# Varying an antibody against Rickettsia RelE, round by round

The target is RelE from Rickettsia, the translation-repressing toxin of a toxin-antitoxin system. The binding site lies mostly near its N-terminus, where a strand and neighboring helices present hydrophobic side chains among charged ones.

Target sequence: MKEIILEKRIIKILDRYPENHQRKIKNKILALINNSVTNGSKLLVGYHDFYRCDIGEYRIIYCFNETTIYVILVGKGNDSEGYKLLKNIF

Starting antibody Fv: VH: QVQLVQSGAEVKKPGASVKVSCKASHYGFLWSIFHWVRQAPGQGLEWMGRIDNFYQEIKYAPRLQDRVTMTRDTSTSTVYMELSSLRSEDTAVYYCARGLPRAIDEWGQGTTVTVSS VL: DVVMTQSPLSLPVTLGQPASISCKSSQSVVFKNGKNRLNWFQQRPGQSPRRLIYEASNRASGVPDRFSGSGSGTDFTLKISRVEAEDVGVYYCMQNLQVPDTFGQGTRLEIK

Structure prediction before any mutation:
């Protein structure tokens, strides 16, 4: 069973969202333990090792290996700042 | 600045129960693991268990599992530890501590529980 | 249970001198991702513990760089390069690979 890595920065972002949205986002992230590429997951164009999945208005950007899932970004779907940060990583 | 604030000191008789609270502020309550650790006077640290809000599981130290119960109240961002059938050797400072899945990183101020006849 | 054994249990040190604390586990504390589930905490007199080191060698936020951790598997070391007066207290190692999480006995650091 894979370990999920959430840095404090991501938790601070999540803590600002309504509690019911936090629960939905958590359930979506936990589903990645059993299948890291689910039906709703998309490989990010130009980012071969990064995936996106969506839940309601939120997007979750993540990567994984055989032991670990890394949550890289969480944000609302129309927020272009998240994609700018991802480009700066690579 | 993250703080874990615990309930106040308690004095109990043998055979009673104690319930200690730990309130988290500014701190992703649904994403955190909370540990309970106790320290008898002049002694080292003993891990009692954890309540994992992220994976939604509870684990107790086997030595204590018949007497300890850990619960949570999401609406108040509070976790609880209840220890029953108290004995004099349960006299200790009880700490709550928070961590992400890998490690404990923050500690409450401690709650002194004194068990005396 | 994984037994954590610290040495020395009492460590008098002259100000400005280095200090070294050993922690040995009865079993490997390496998780399947290759990381050591080994932590160091400091408890100053009259205070709650605080985290110094996680995953054997990663310094926690706000911890001075004079503190360092090393080791792998079953043998671990905490070093303080230059002891300061504020370093007085008890130091604990802890493993969090197997339930129950377990602490070493503690090492009391004092200024002589």
């Amino acid at each position: 069973m894979k370990e999920i890595i959430l840095e404090k920065r991501i938790i601070k972002i999540l803590d600002r969202y309504p509690e019911n949205h936090q629960r939905k986002i958590k359930n979506k992230i936990l589903a990645l333990i059993n299948n890291s590429v689910t039906n709703g997951s998309k490989l990010l164009v130009g980012y071969h090792d990064f995936y996106r999945c969506d839940i309601g208005e939120y997007r979750i950007i993540y990567c994984f290996n055989e032991t670990t899932i890394y949550v890289i970004l969480v944000g609302k779907g129309n927020d272009s700042e998240g994609y700018k940060l991802l480009k700066n990583i690579f | 600045q993250v703080q874990l604030v615990q309930s106040g000191a308690e004095v109990k008789k043998p055979g009673a129960s104690v319930k200690v609270s730990c309130k988290a502020s500014h701190y992703g309550f649904l994403w955190s693991i909370f540990h309970w650790v106790r320290q008898a006077p002049g002694q080292g640290l003993e891990w009692m268990g954890r309540i994992d809000n992220f994976y939604q599981e509870i684990k107790y130290a086997p030595r204590l599992q018949d007497r300890v119960t850990m619960t949570r109240d999401t609406s108040t961002s509070t976790v609880y530890m209840e220890l029953s059938s108290l004995r004099s050797e349960d006299t200790a400072v009880y700490y709550c501590a928070r961590g992400l899945p890998r490690a404990i990183d923050e500690w409450g101020q401690g709650t002194t529980v004194t068990v005396s006849s | 249970d994984v037994v954590m054994t610290q040495s020395p249990l009492s460590l008098p040190v002259t100000l400005g001198q280095p200090a070294s604390i050993s922690c040995k586990s009865s079993q490997s504390v390496v998780f399947k991702n290759g990381k050591n589930r080994l932590n160091w905490f400091q408890q100053r007199p009259g205070q709650s513990p605080r985290r110094l080191i996680y995953e054997a060698s990663n310094r926690a936020s706000g911890v001075p760089d004079r503190f360092s951790g090393s080791g792998s598997g079953t043998d671990f070391t905490l070093k303080i390069s230059r002891v300061e007066a504020e370093d007085v207290g008890v130091y604990y190692c802890m493993q969090n690979l197997q339930v129950p999480d377990t602490f070493g006995q503690g090492t009391r650091l004092e200024i002589k």

Antibody residues carry H: for the heavy chain or L: for the light chain, and unprefixed residues belong to the target. Numbering is sequential along each chain. Every structure and every effect on binding here is a computational prediction, not a measurement.

## Round 1: H:Phe54→Glu

The predicted verdict on H:Phe54→Glu is strongly destabilizing for binding. In the starting design, our current lead, this CDR-H2 ring rests against Ile4, Leu6, Lys26 and Leu30. The variant has no reliable pose, plausibly because a carboxylate is costly to bury among mostly nonpolar neighbors.

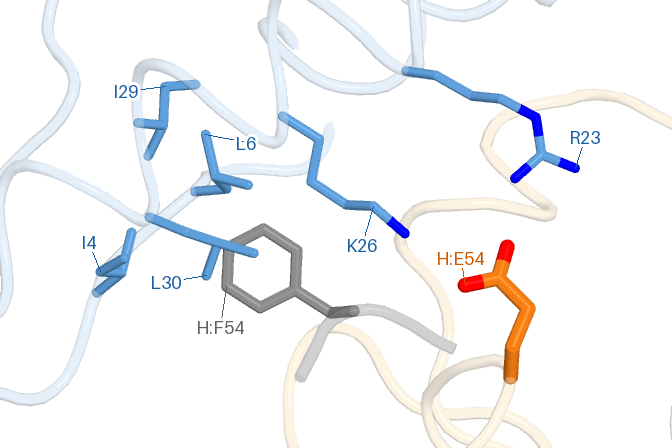
H:Phe54→Glu overlaid on the lead's pose, with the old side chain gray, the new one orange, and target Ile4, Leu6, Lys26 and Leu30 among the residues in blue. Each close-up shows one of several predicted models, with close polar atoms joined by dashes; the discussion ignores those that don't recur across predictions.

## Round 2: H:Asn53→Tyr + L:Lys32→Val

When H:Asn53→Tyr + L:Lys32→Val is introduced into the current lead, predicted binding is weakened. The backbone of H:Asn53 in CDR-H2 hydrogen-bonds to Lys26, while L:Lys32 in CDR-L1 bonds to the Met1 backbone and touches Thr67. The variant cannot be placed with confidence, and neither substitution can be blamed alone.

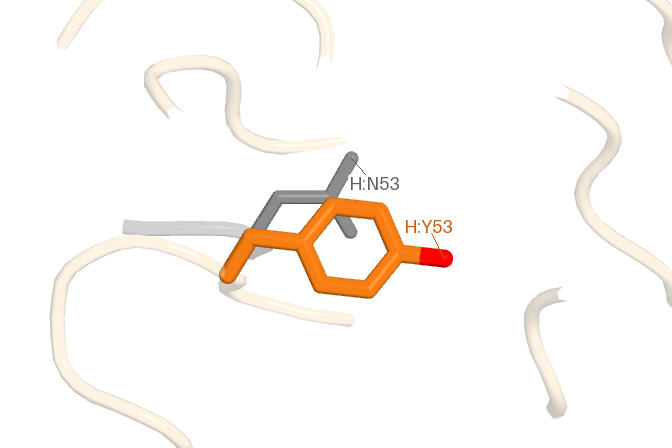
H:Asn53→Tyr, with no target residue close enough to draw.

## Round 3: L:Lys32→Arg

The model says L:Lys32→Arg leaves the interface about as strong as before. Arginine keeps both the Met1 backbone bond and the Thr67 contact, suggesting that either long, positive side chain serves. The lead keeps its lysine.

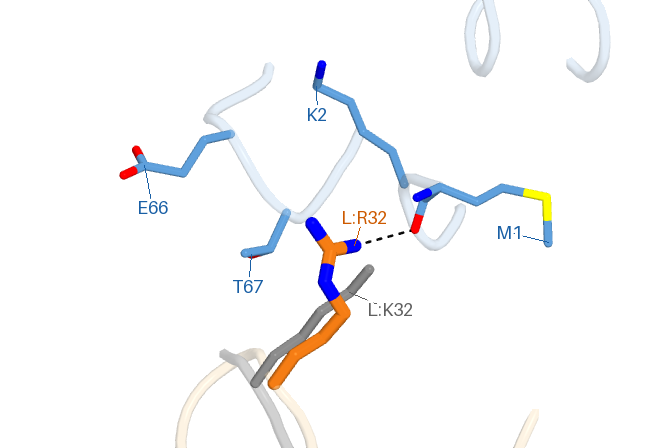
L:Lys32→Arg beside target Met1, Lys2, Glu66 and Thr67.

## Round 4: H:Gly28→Thr

H:Gly28→Thr brings a large loss of predicted affinity. This CDR-H1 glycine hydrogen-bonds to Asp15 through its backbone, and the variant's binding mode is uncertain. A branched side chain may crowd that close approach or disfavor a loop shape that glycine allows.

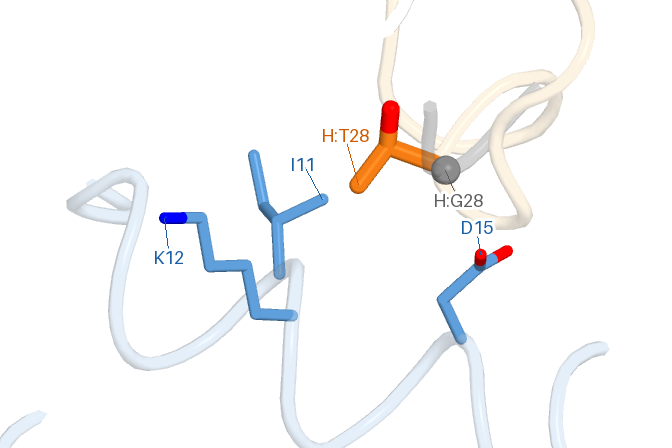
H:Gly28→Thr overlaid on the lead's pose, near target Ile11, Lys12 and Asp15.

## Round 5: H:Tyr55→Phe

H:Tyr55→Phe is computed to be strongly destabilizing for binding. The CDR-H2 tyrosine lies against Ile4 and Leu30 and hydrogen-bonds to the Ile4 backbone. Phenylalanine lacks only the hydroxyl, yet gives no dependable pose, which suggests that this bond to the target's strand is an important anchor.

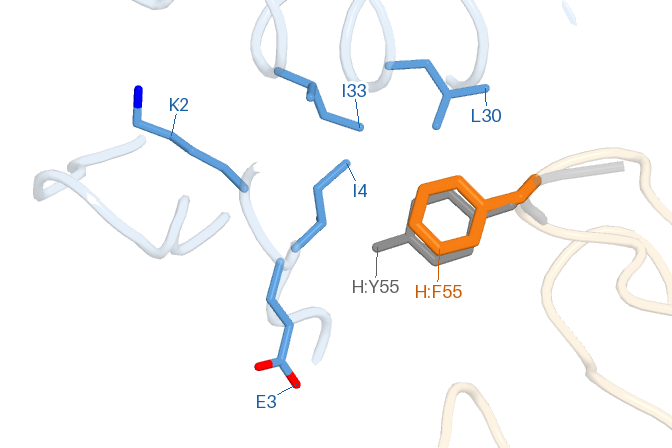
H:Tyr55→Phe with target Lys2, Glu3, Ile4, Leu30 and Ile33.

## Round 6: H:Leu30→Thr + H:Trp31→Val

With H:Leu30→Thr + H:Trp31→Val in CDR-H1, predicted binding is greatly weakened. In the lead, H:Leu30 contacts Glu19, Gln22 and Arg23, and its backbone bonds to Lys26. H:Trp31 nestles among Leu6, Ile11, Leu14, Gln22, Ile25, Lys26 and Ile29, hydrogen-bonding to Gln22. Both replacements remove nonpolar surface, a likely reason that no convincing complex emerges.

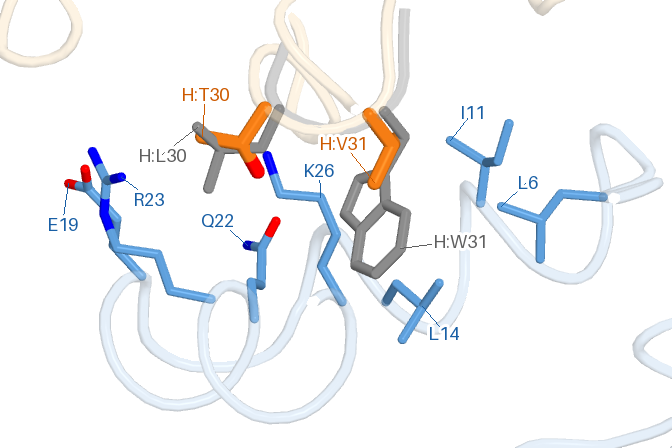
H:Leu30→Thr + H:Trp31→Val overlaid on the lead's pose, with target residues including Leu6, Ile11, Glu19, Gln22 and Arg23.

## Round 7: H:Trp31→Leu

According to the model, H:Trp31→Leu severely weakens the interface. Leucine is hydrophobic, but the antibody no longer settles into a clear position. It probably cannot fill the tryptophan's pocket, and its side chain cannot hydrogen-bond to Gln22.

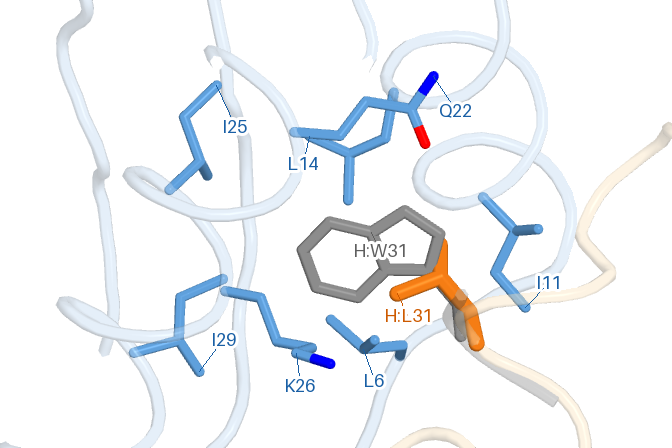
H:Trp31→Leu among target Leu6, Ile11, Leu14, Gln22, Ile25, Lys26 and Ile29.

## Round 8: H:Trp31→Phe + H:Tyr55→Lys

For H:Trp31→Phe + H:Tyr55→Lys, predicted affinity falls steeply. Phenylalanine offers the pocket a smaller ring without the indole NH, while lysine removes the ring and hydroxyl that meet Ile4. The new contacts are unresolved, and the pairing leaves open how H:Phe31 would fare alone.

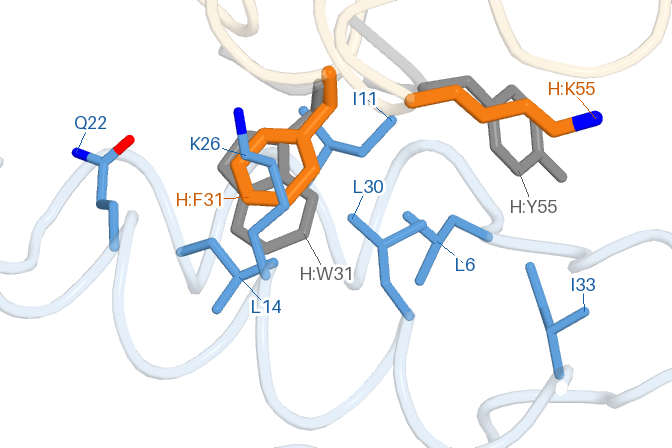
H:Trp31→Phe + H:Tyr55→Lys with target residues including Leu6, Ile11, Gln22, Leu30 and Ile33.

## Round 9: H:Trp31→Val

The computed verdict on H:Trp31→Val alone is strongly destabilizing for binding, again without a trustworthy pose. Like leucine, valine presumably leaves much of the pocket empty. That would suffice to explain round 6, so the effect of H:Leu30→Thr remains unknown.

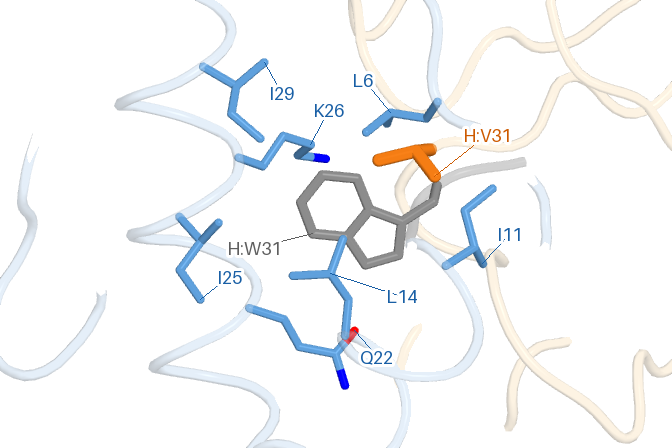
H:Trp31→Val overlaid on the lead's pose, amid target residues including Leu6, Ile11, Leu14, Gln22 and Ile29.

## Round 10: H:Gly28→Tyr + H:Leu100→Phe

Introducing H:Gly28→Tyr + H:Leu100→Phe weakens predicted binding. In the lead, H:Gly28 bonds to Asp15, and H:Leu100 in CDR-H3 leans on Lys8 and Ile11. The added rings may be hard to accommodate, but the variant's placement is uncertain and their effects cannot be separated.

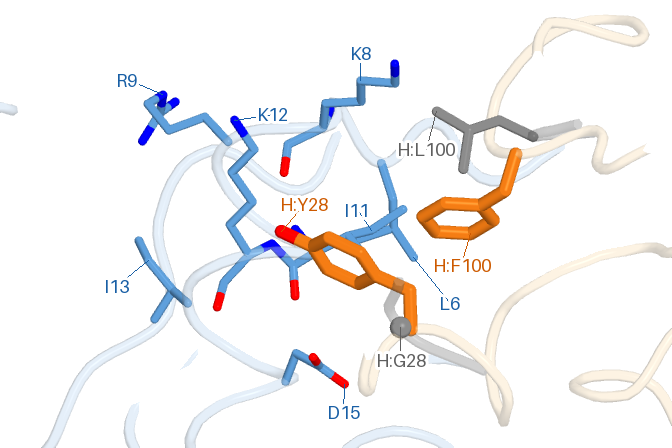
H:Gly28→Tyr + H:Leu100→Phe overlaid on the lead's pose, near target residues including Lys8, Ile11, Lys12 and Asp15.

## Round 11: H:Pro101→Asn

The model says H:Pro101→Asn strengthens the interface. The CDR-H3 proline only grazes Glu3 and Ile4, whereas asparagine sits against Ile5 and hydrogen-bonds to the Leu6 backbone. Its amide appears well suited to the exposed main chain here, and removing proline may also let the loop adjust. This variant becomes the current lead.

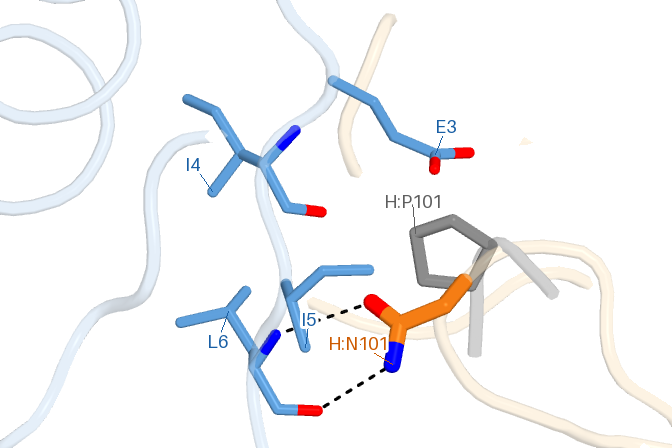
H:Pro101→Asn alongside target Glu3, Ile4, Ile5 and Leu6.

## Round 12: L:Asn33→Leu

L:Asn33→Leu gives a loss of predicted affinity against the new lead. The CDR-L1 asparagine lightly brushes Glu3, Thr67 and Thr68, while leucine rests on Thr67. These contacts do not explain the loss, although a nonpolar side chain may suit this polar edge poorly. The asparagine stays.

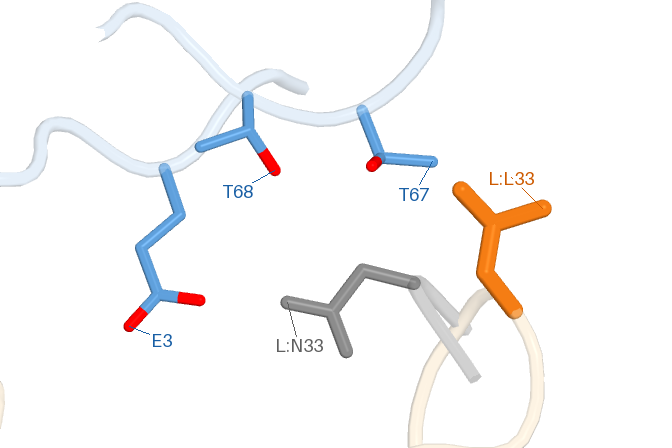
L:Asn33→Leu near target Glu3, Thr67 and Thr68.

## Round 13: H:Phe54→Leu

The predicted verdict on H:Phe54→Leu is roughly neutral for binding. Leucine keeps the contacts with Ile4 and Leu6 but gives up Lys26 and Leu30. Meanwhile, H:Tyr55 gains packing against Ile4 and Ile33, and H:Arg72 comes near the like-charged Arg23. Read with round 1, this suggests that nonpolar character matters more here than a ring. The lead is unchanged.

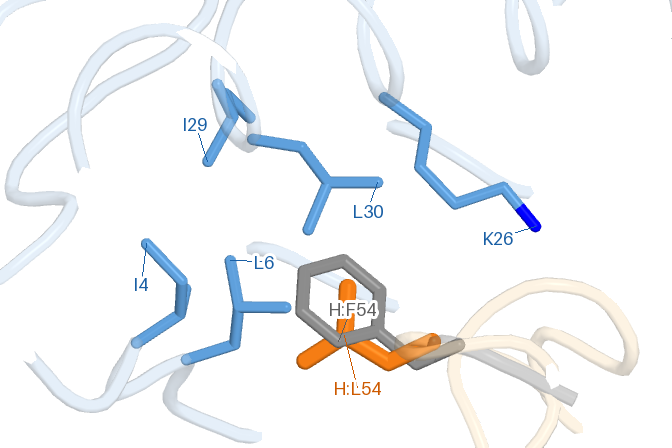
H:Phe54→Leu with target Ile4, Leu6, Lys26, Ile29 and Leu30.

## Round 14: H:Phe54→Leu + H:Gln56→Asp

When H:Phe54→Leu + H:Gln56→Asp enters the current lead, predicted binding improves. H:Gln56 in CDR-H2 scarcely reaches Lys26, but aspartate forms a salt bridge with it. H:Leu54 contacts Ile4, Leu6 and Lys26, and H:Tyr55 again gains packing against Ile4 and Ile33.

Because leucine alone is about neutral, the gain points to the aspartate and its charge pairing, at least alongside H:Leu54. Both substitutions are carried forward.

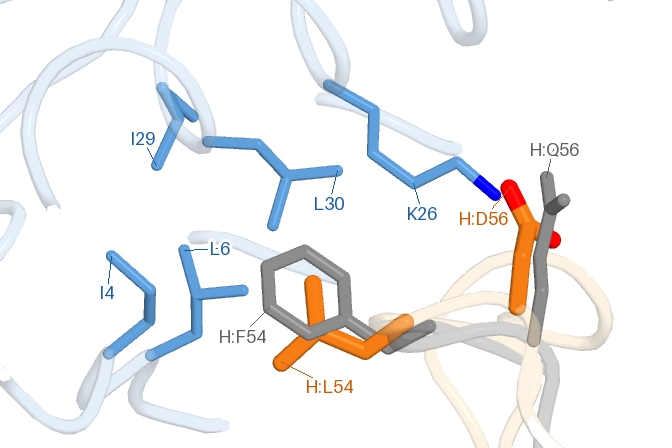
H:Phe54→Leu + H:Gln56→Asp with target Ile4, Leu6, Lys26, Ile29 and Leu30.

## Round 15: H:Ile33→Ala

In the model, H:Ile33→Ala strengthens the interface. Neither side chain at this CDR-H1 position makes lasting contact with the target. Elsewhere, H:Gly28 loses its bond to Asp15, H:Leu30 its contact with Gln22, and H:Leu54 its contact with Leu6. The contacts therefore do not explain the gain; perhaps the smaller residue lets the loops settle differently. The substitution is kept.

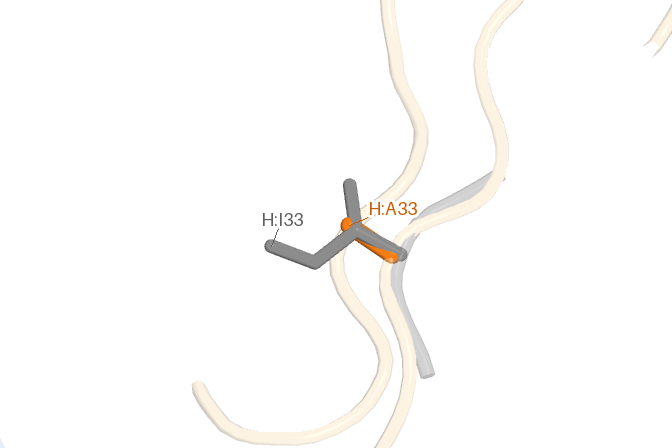
H:Ile33→Ala, with no target residue near enough to show.

## The resulting lead: H:Ile33→Ala + H:Phe54→Leu + H:Gln56→Asp + H:Pro101→Asn

The best design overall combines the substitutions from rounds 11, 14 and 15. It is predicted to bind far better than the start, with a confidently modelled interface.

Final antibody Fv: VH: QVQLVQSGAEVKKPGASVKVSCKASHYGFLWSAFHWVRQAPGQGLEWMGRIDNLYDEIKYAPRLQDRVTMTRDTSTSTVYMELSSLRSEDTAVYYCARGLNRAIDEWGQGTTVTVSS VL: DVVMTQSPLSLPVTLGQPASISCKSSQSVVFKNGKNRLNWFQQRPGQSPRRLIYEASNRASGVPDRFSGSGSGTDFTLKISRVEAEDVGVYYCMQNLQVPDTFGQGTRLEIK

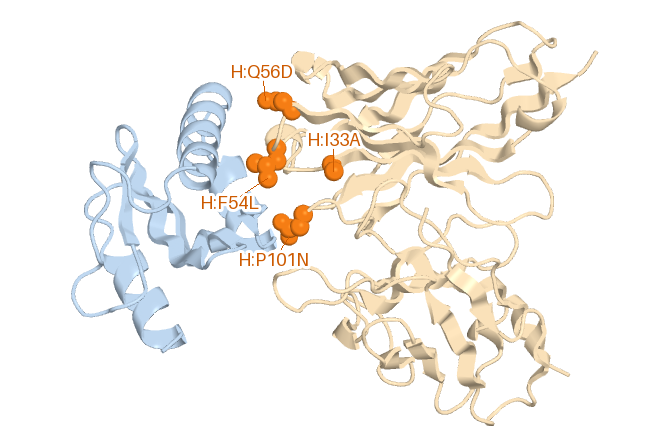
The whole final complex, with the target pale blue, the antibody pale orange and the side chains that differ from the start as orange spheres.

## What this target wants from a binder

The predictions favor an aromatic core: tryptophan at H:31 to fill the hydrophobic pocket and bond to Gln22, and tyrosine at H:55 to reach the Ile4 backbone. Beside them, H:54 suits a nonpolar side chain, either phenylalanine or leucine. H:Tyr27 and H:Leu100 add packing around Ile11 in the final model.

Around this core, the predictions favor polar residues with specific partners: asparagine at H:101 for the Leu6 backbone, aspartate at H:56 for Lys26, and lysine or arginine at L:32 for the Met1 backbone. The final model also pairs H:Asp105 and H:Glu106 with Lys8, and H:Arg102 and L:Arg37 with Glu3, although no round tests these salt bridges. Small residues are preferred at H:28 (glycine) and H:33 (alanine).

The changes to avoid, on these predictions, are shrinking H:Trp31, removing the hydroxyl of H:Tyr55, burying a negative charge at H:54, replacing H:Gly28 with threonine, and placing leucine on the polar edge at L:33.